# Substitutions in a minibinder against a DUF1292 protein

The starting design was a 92-residue minibinder against a DUF1292 domain-containing protein from Paenibacillaceae. Its first strand paired with a target strand, side chains from its first two strands met an acidic target helix, and its first helix lay across the target's sheet.

Target sequence: MQLRILGARTSYDKANGYVAHIQFEVDGHKQPYEATMQSDRGDEWSHSLFFLGESGSEEEIDAVEAELDTNDELFELLVDAAERAWNESETSRA

Starting binder: NNNNPENTRLLGRTRFKDKDGKSKTAEIRGPKDTPQEEAEEILEELLDQLPLAKDPELLAELAKEAIREGLEKGETPEEIIEEIRKLREELN

Modelled complex:
Amino acid sequence: MQLRILGARTSYDKANGYVAHIQFEVDGHKQPYEATMQSDRGDEWSHSLFFLGESGSEEEIDAVEAELDTNDELFELLVDAAERAWNESETSRA
Amino acid sequence: NNNNPENTRLLGRTRFKDKDGKSKTAEIRGPKDTPQEEAEEILEELLDQLPLAKDPELLAELAKEAIREGLEKGETPEEIIEEIRKLREELN
Repeated sequence: MQLRILGARTSYDKANGYVAHIQFEVDGHKQPYEATMQSDRGDEWSHSLFFLGESGSEEEIDAVEAELDTNDELFELLVDAAERAWNESETSRA
Repeated sequence: NNNNPENTRLLGRTRFKDKDGKSKTAEIRGPKDTPQEEAEEILEELLDQLPLAKDPELLAELAKEAIREGLEKGETPEEIIEEIRKLREELN
């Protein structure tokens, strides 16, 4: 499964920790996705998956979730995107 | 026009770890007309609550129903989020 990052935004506040919104597409799938990623301290991340719009192929999103569950390299692509977006926003605020 | 589960859609899929550290997924469903921003807001709160739960899988199952039922009744995201927080507190 080949995943391509389309965009990412990461914010931080004390109540919610790090929250990232990552848009991506998967080769051969009908629609792009959004992942919401959350981490209290930036060391462990949890996520939710959405179609980037309101609808899409449920078979395809099930396959993405199953692959993220078993493919640590793919999950790390999402984490890396979240971290890069935070680092970029930090530089802009500095 | 349908007035049953055929008027529902997948709002999102939330990945979490159960109390044994095994990865699980909750499929969150609700009305087709649920605004994407509301779905994301509610699931963002669920993501925040699951790591705090002593029994995350039970919280996920109860939250799934609370989200679907709350949205069907016309509850606001804030009301549903509060319900999720109360569920987690009661189970802990």

All structures and binding effects were computed, and none was measured experimentally. Each mutant carried one substitution in the binder and was compared with the reference, the best design up to that point.

## The paired strand and the sheet face

T14S removed a methyl group from Thr14, which hydrogen-bonded to target Ser48. The mutant ranked worse than the start, and its position on the target could not be modelled reliably. Serine retains a hydroxyl, so the loss may reflect threonine's branched shape, which favors a strand conformation.

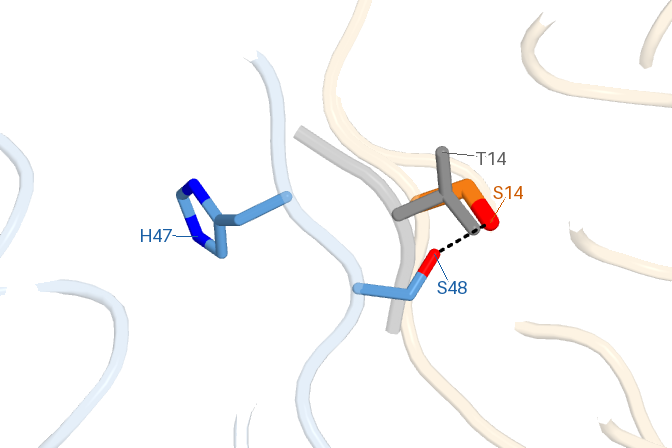
T14S is shown near target His47 and Ser48, with the old side chain gray, the new one orange and target residues blue. In every panel, a dashed line is a polar contact in that particular model; a bond that most other predictions lack is treated as absent in the text.

L43V shortened a helix residue that rested against target Phe50. Predicted affinity was essentially unchanged. Valine still reached the ring, which may explain the tolerance, while binder Glu44 traded contact with target Val19 for hydrogen bonds to target His21 and Thr36.

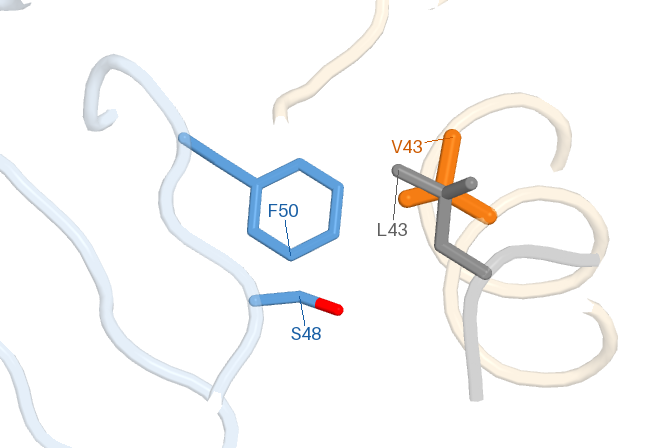
L43V is shown with target Ser48 and Phe50.

One helical turn along, L47A trimmed a leucine nestled among target Thr36, Gln38, Ser46 and His47. This mutant scored below the reference. The binder shifted: Ala47 met target Ser48 and Phe50, and the first strand made new backbone hydrogen bonds to target Phe51 and Gly53. Leucine's bulk probably helped hold the original alignment.

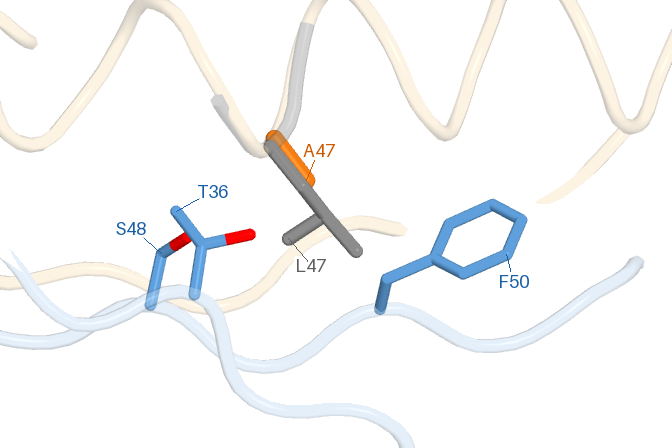
L47A is shown with target Thr36, Ser48 and Phe50, with the old binder overlaid on the new pose.

L10Y put an aromatic ring on the first strand, where Leu10 touched target Ile61. It ranked worse and gave no dependable binding geometry. Tyrosine may be too large for the space beside the target helix.

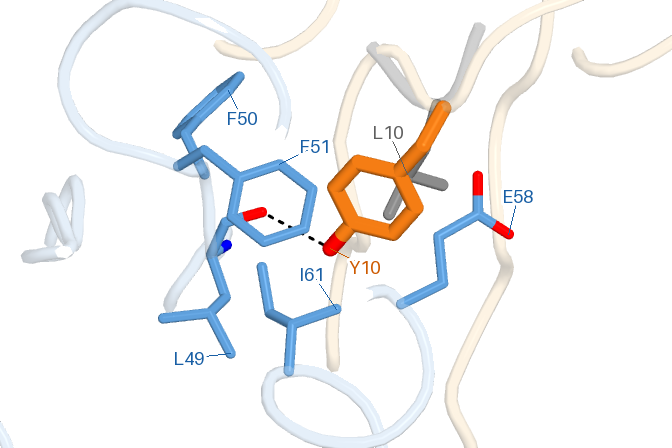
L10Y is shown with target Leu49, Phe51, Glu58 and Ile61.

E40K reversed the charge of Glu40, a helix residue lying against target Phe50 and close to the negatively charged target Glu34. Predicted affinity was higher, and this mutant became the reference. Lys40 kept the ring contact and formed a salt bridge with Glu34. Turning repulsion into attraction was the likely benefit.

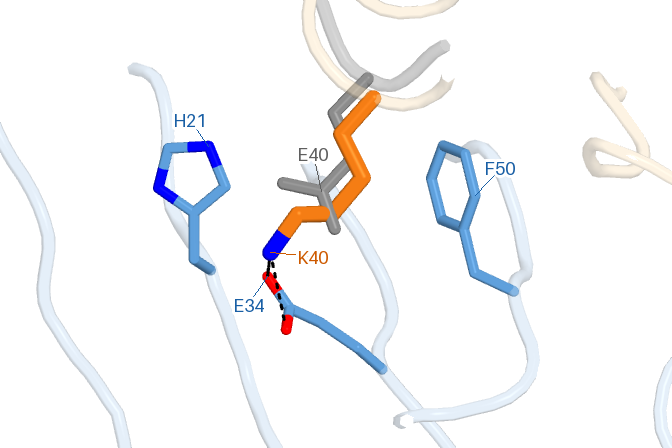
E40K is shown with target His21, Glu34 and Phe50.

## The target loop and the acidic helix

Q36M replaced Gln36, a helix residue that hydrogen-bonded to the backbone of target Phe51 and Gly53 and, through its own backbone, to target Glu54. The mutant scored far below the reference and could not be placed with confidence. Methionine is similar in size but has no amide, suggesting that the side-chain hydrogen bonds mattered.

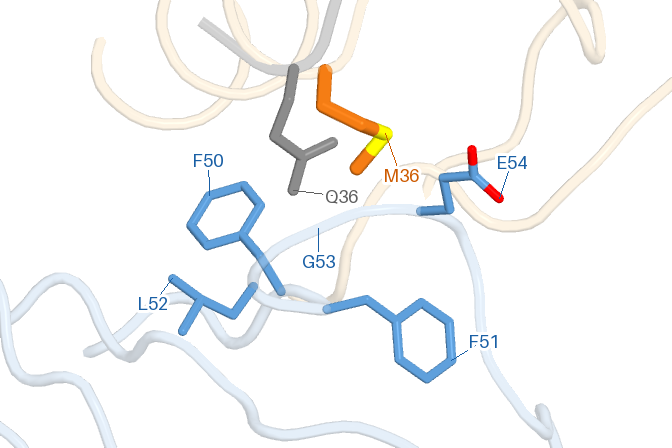
Q36M is shown beside the target segment from Phe50 to Glu54.

R15K altered Arg15, which paired with the backbone of target His47 and formed salt bridges with target Glu65 and Asp69. The substitution was predicted to destabilize the complex. Lysine preserved the pairing and the Asp69 bridge but lost the bridge to Glu65. Arginine's broad guanidinium group probably spans the two carboxylates more easily.

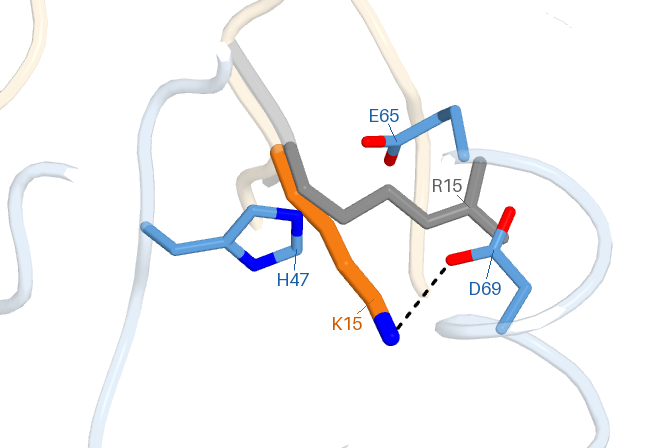
R15K is shown with target His47, Glu65 and Asp69.

On the second strand, E27D shortened Glu27, which sat near the like charge of target Glu58. The mutant ranked worse. Asp27 made no consistent target contact, and withdrawing a like charge would ordinarily help, so the contacts did not explain the result. Aspartate's poor suitability for strands is one possibility.

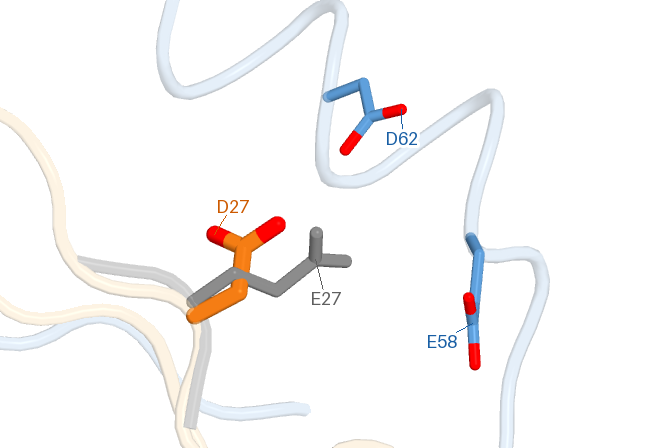
E27D is shown with target Glu58 and Asp62.

R13I placed a hydrophobic residue where Arg13 paired with target Leu49, leaned on target Ile61 and Glu65, and formed a salt bridge with target Asp62. It scored far above the reference and was carried forward with E40K. Ile13 gave up the salt bridge but kept the pairing and packing, and binder Glu27 no longer sat close to target Glu58. A branched, strand-favoring side chain may both steady the pairing and suit the nonpolar Ile61.

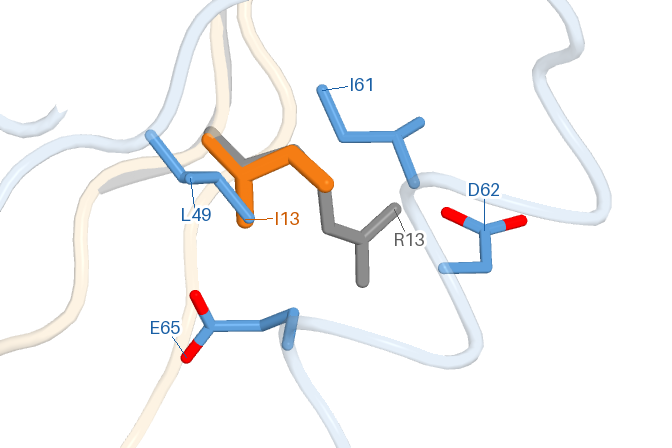
R13I is shown with target Leu49, Ile61, Asp62 and Glu65.

## The binder helix and the Phe50 region

P51R replaced a helix proline that only grazed target Gln38 and Asp40. The ranking hardly moved, and proline was retained. Arg51 gained a salt bridge with Asp40 and a hydrogen bond to the backbone of target Ala15. The cost of ordering and desolvating a flexible side chain may have offset these contacts.

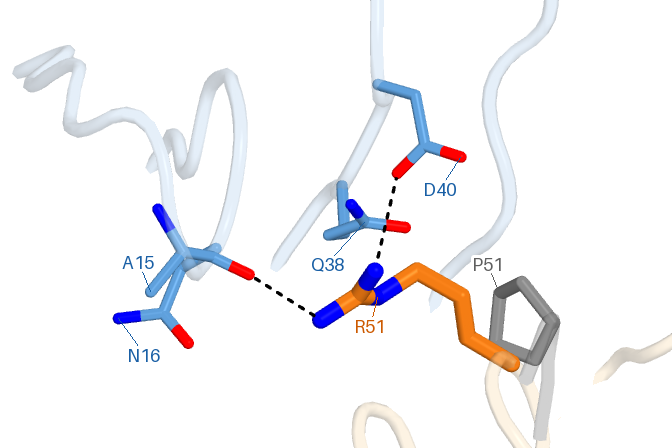
P51R is shown with target Ala15, Asn16, Gln38 and Asp40.

K40Y exchanged the lysine that bridged to target Glu34 and touched target Phe50 for tyrosine. Predicted affinity was much lower. Tyr40 contacted both residues but could not form the salt bridge. Together with E40K, this suggested that the position benefits from positive charge itself, beyond the removal of an acid.

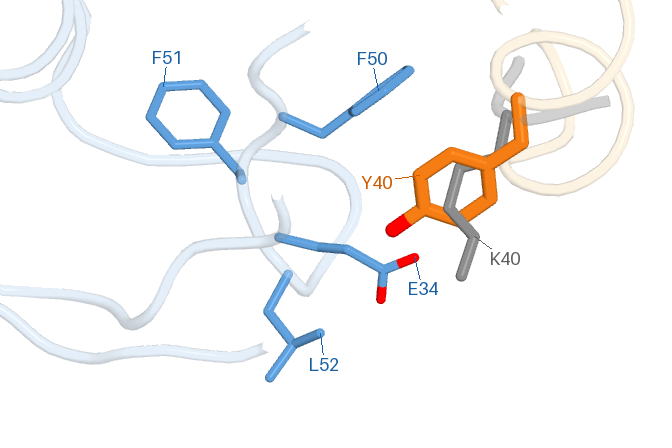
K40Y is shown with target Glu34, Phe50, Phe51 and Leu52.

L43I changed the branching of Leu43, still in contact with target Phe50. The mutant scored about level with the reference and was not kept. Like valine, isoleucine maintained the contact, so the exact aliphatic shape seemed unimportant.

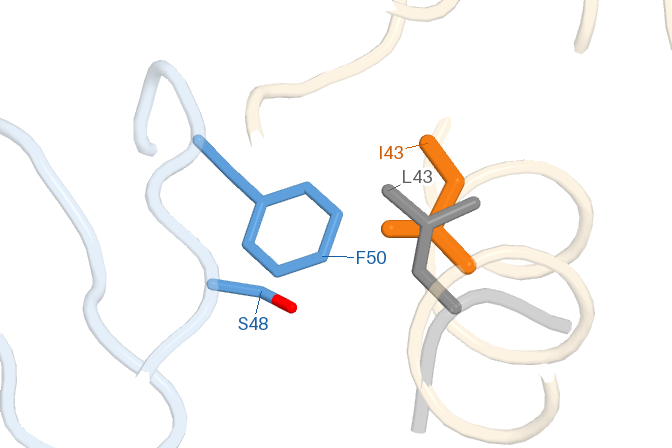
L43I is shown with target Ser48 and Phe50.

Q36D introduced a short acid where Gln36 hydrogen-bonded to target Phe51, Gly53 and Glu54. It was predicted to destabilize the complex greatly. Asp36 merely brushed the loop, and binder Arg9 also lost its hold on target Glu54. Neither aspartate nor methionine can donate side-chain hydrogen bonds as glutamine does, which could account for both results.

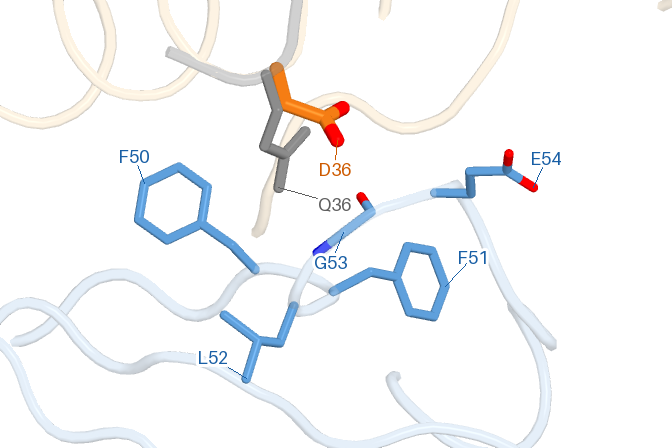
Q36D is shown beside the target segment from Phe50 to Glu54.

G12Y added a large ring at Gly12, a first-strand residue in faint contact with target Leu49 and Phe50. This mutant ranked far worse. Tyr12 lay against Phe50, but binder Leu47 lost contact with target Ser46 and His47, and binder Gln36 lost its backbone bond to target Glu54. The ring probably wedged apart surfaces that glycine allowed to meet.

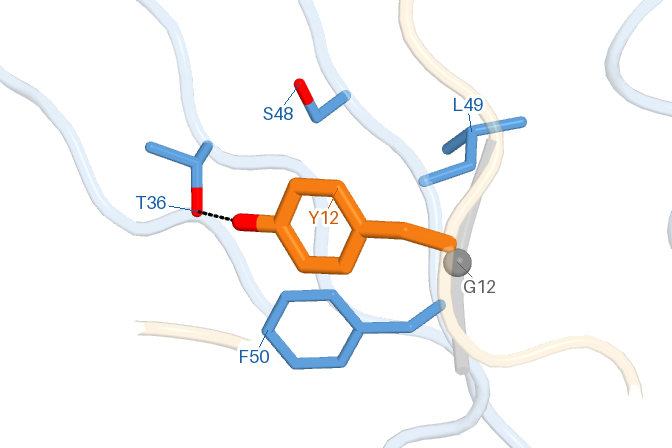
G12Y is shown with target Thr36, Ser48, Leu49 and Phe50.

L47K put a charge into the site where Leu47 met target Thr36, Gln38, Ser46 and His47. It scored far below the reference. The binder adopted a different pose, with Lys47 bridging to target Glu34, touching target Phe50 and bonding to the backbone of target Phe51 and Leu52. As with alanine, the movement suggested that the original site needs nonpolar bulk.

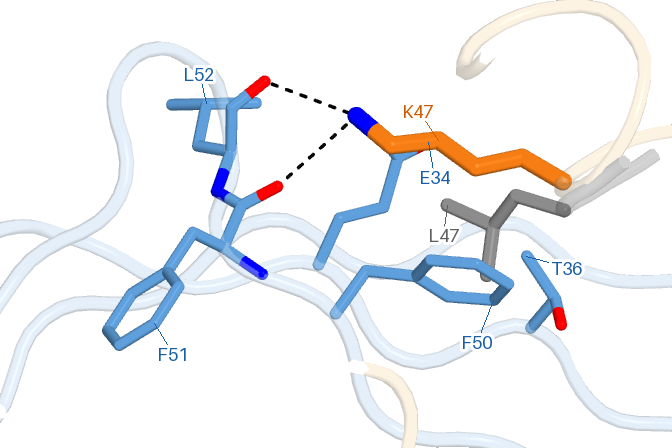
L47K is shown with target Glu34, Thr36 and Phe50 to Leu52, with the old binder overlaid on the new pose.

## The rim of the interface

D48L replaced a helix aspartate that touched target Asn16. The substitution was predicted to stabilize the complex and joined E40K and R13I in the reference. Leu48 reached target Gln38 as well as Asn16, and binder Glu44 gained a hydrogen bond to target His21. Broader packing and leucine's greater helix propensity may both have contributed.

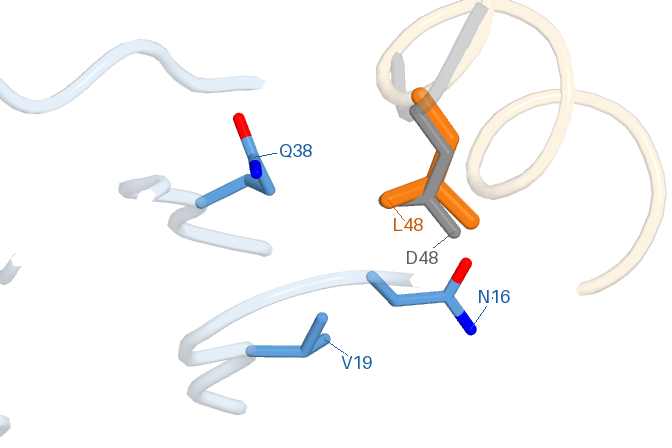
D48L is shown with target Asn16, Val19 and Gln38.

L11M lengthened a first-strand residue that scarcely reached target Phe50. Predicted affinity stayed about the same, so leucine remained. Methionine's contact was equally marginal, and the loss of a hydrogen bond between binder Ser23 and target Asp69 had no evident cost.

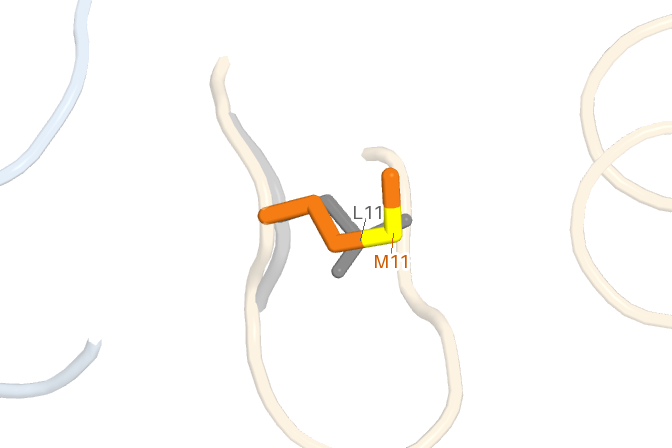
L11M is shown with no target residue near enough to be drawn.

E44D shortened the helix glutamate that hydrogen-bonded to target His21. The mutant ranked alongside the reference and did not replace it. Asp44 kept that bond and added one to target Thr36, while binder Ser23 again lost its bond to target Asp69. Either acid appeared able to fit this polar patch.

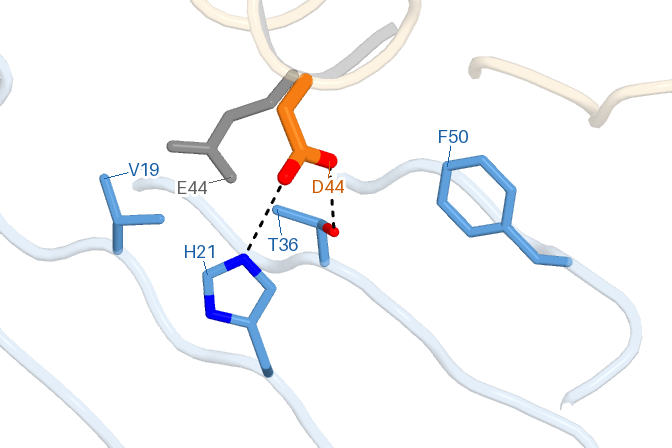
E44D is shown with target Val19, His21, Thr36 and Phe50.

## The whole interface

The best design combined R13I, E40K and D48L. It ranked far better than the start, and its interface was predicted with confidence.

Final binder: NNNNPENTRLLGITRFKDKDGKSKTAEIRGPKDTPQEEAKEILEELLLQLPLAKDPELLAELAKEAIREGLEKGETPEEIIEEIRKLREELN

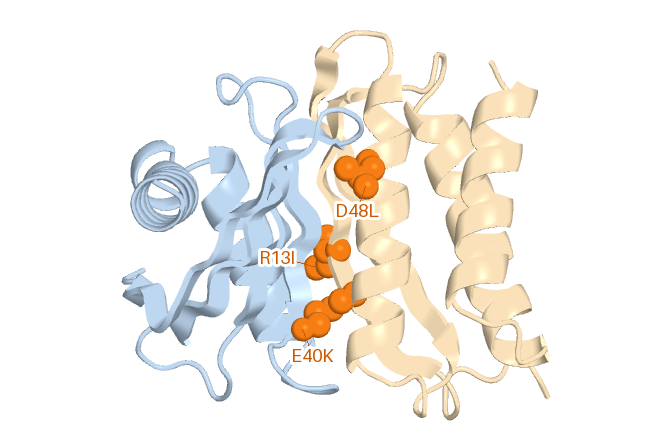
The final complex is shown with the target pale blue, the binder pale orange and the side chains that differ from the start as orange spheres.

For this target, the predictions favor a binder strand paired with target His47 and Leu49, with branched residues at binder positions 13 and 14, namely isoleucine and threonine. They favor Arg15 to span target Glu65 and Asp69, leucine at position 10 against target Ile61, and the clearance left by Gly12.

On the binder helix, they favor the Gln36 amide against the target backbone, a positive Lys40 beside target Glu34, and nonpolar bulk from Leu47 and Leu48 over the sheet. Binder positions 11, 43, 44 and 51 tolerated the alternatives tried.

The predictions disfavor tyrosine at binder positions 10, 12 and 40, aspartate at 27, loss of the amide at 36, and a small or charged residue at 47. Salt bridges need judging by location: they appeared valuable at binder positions 15 and 40, neutral at 51 and dispensable at 13.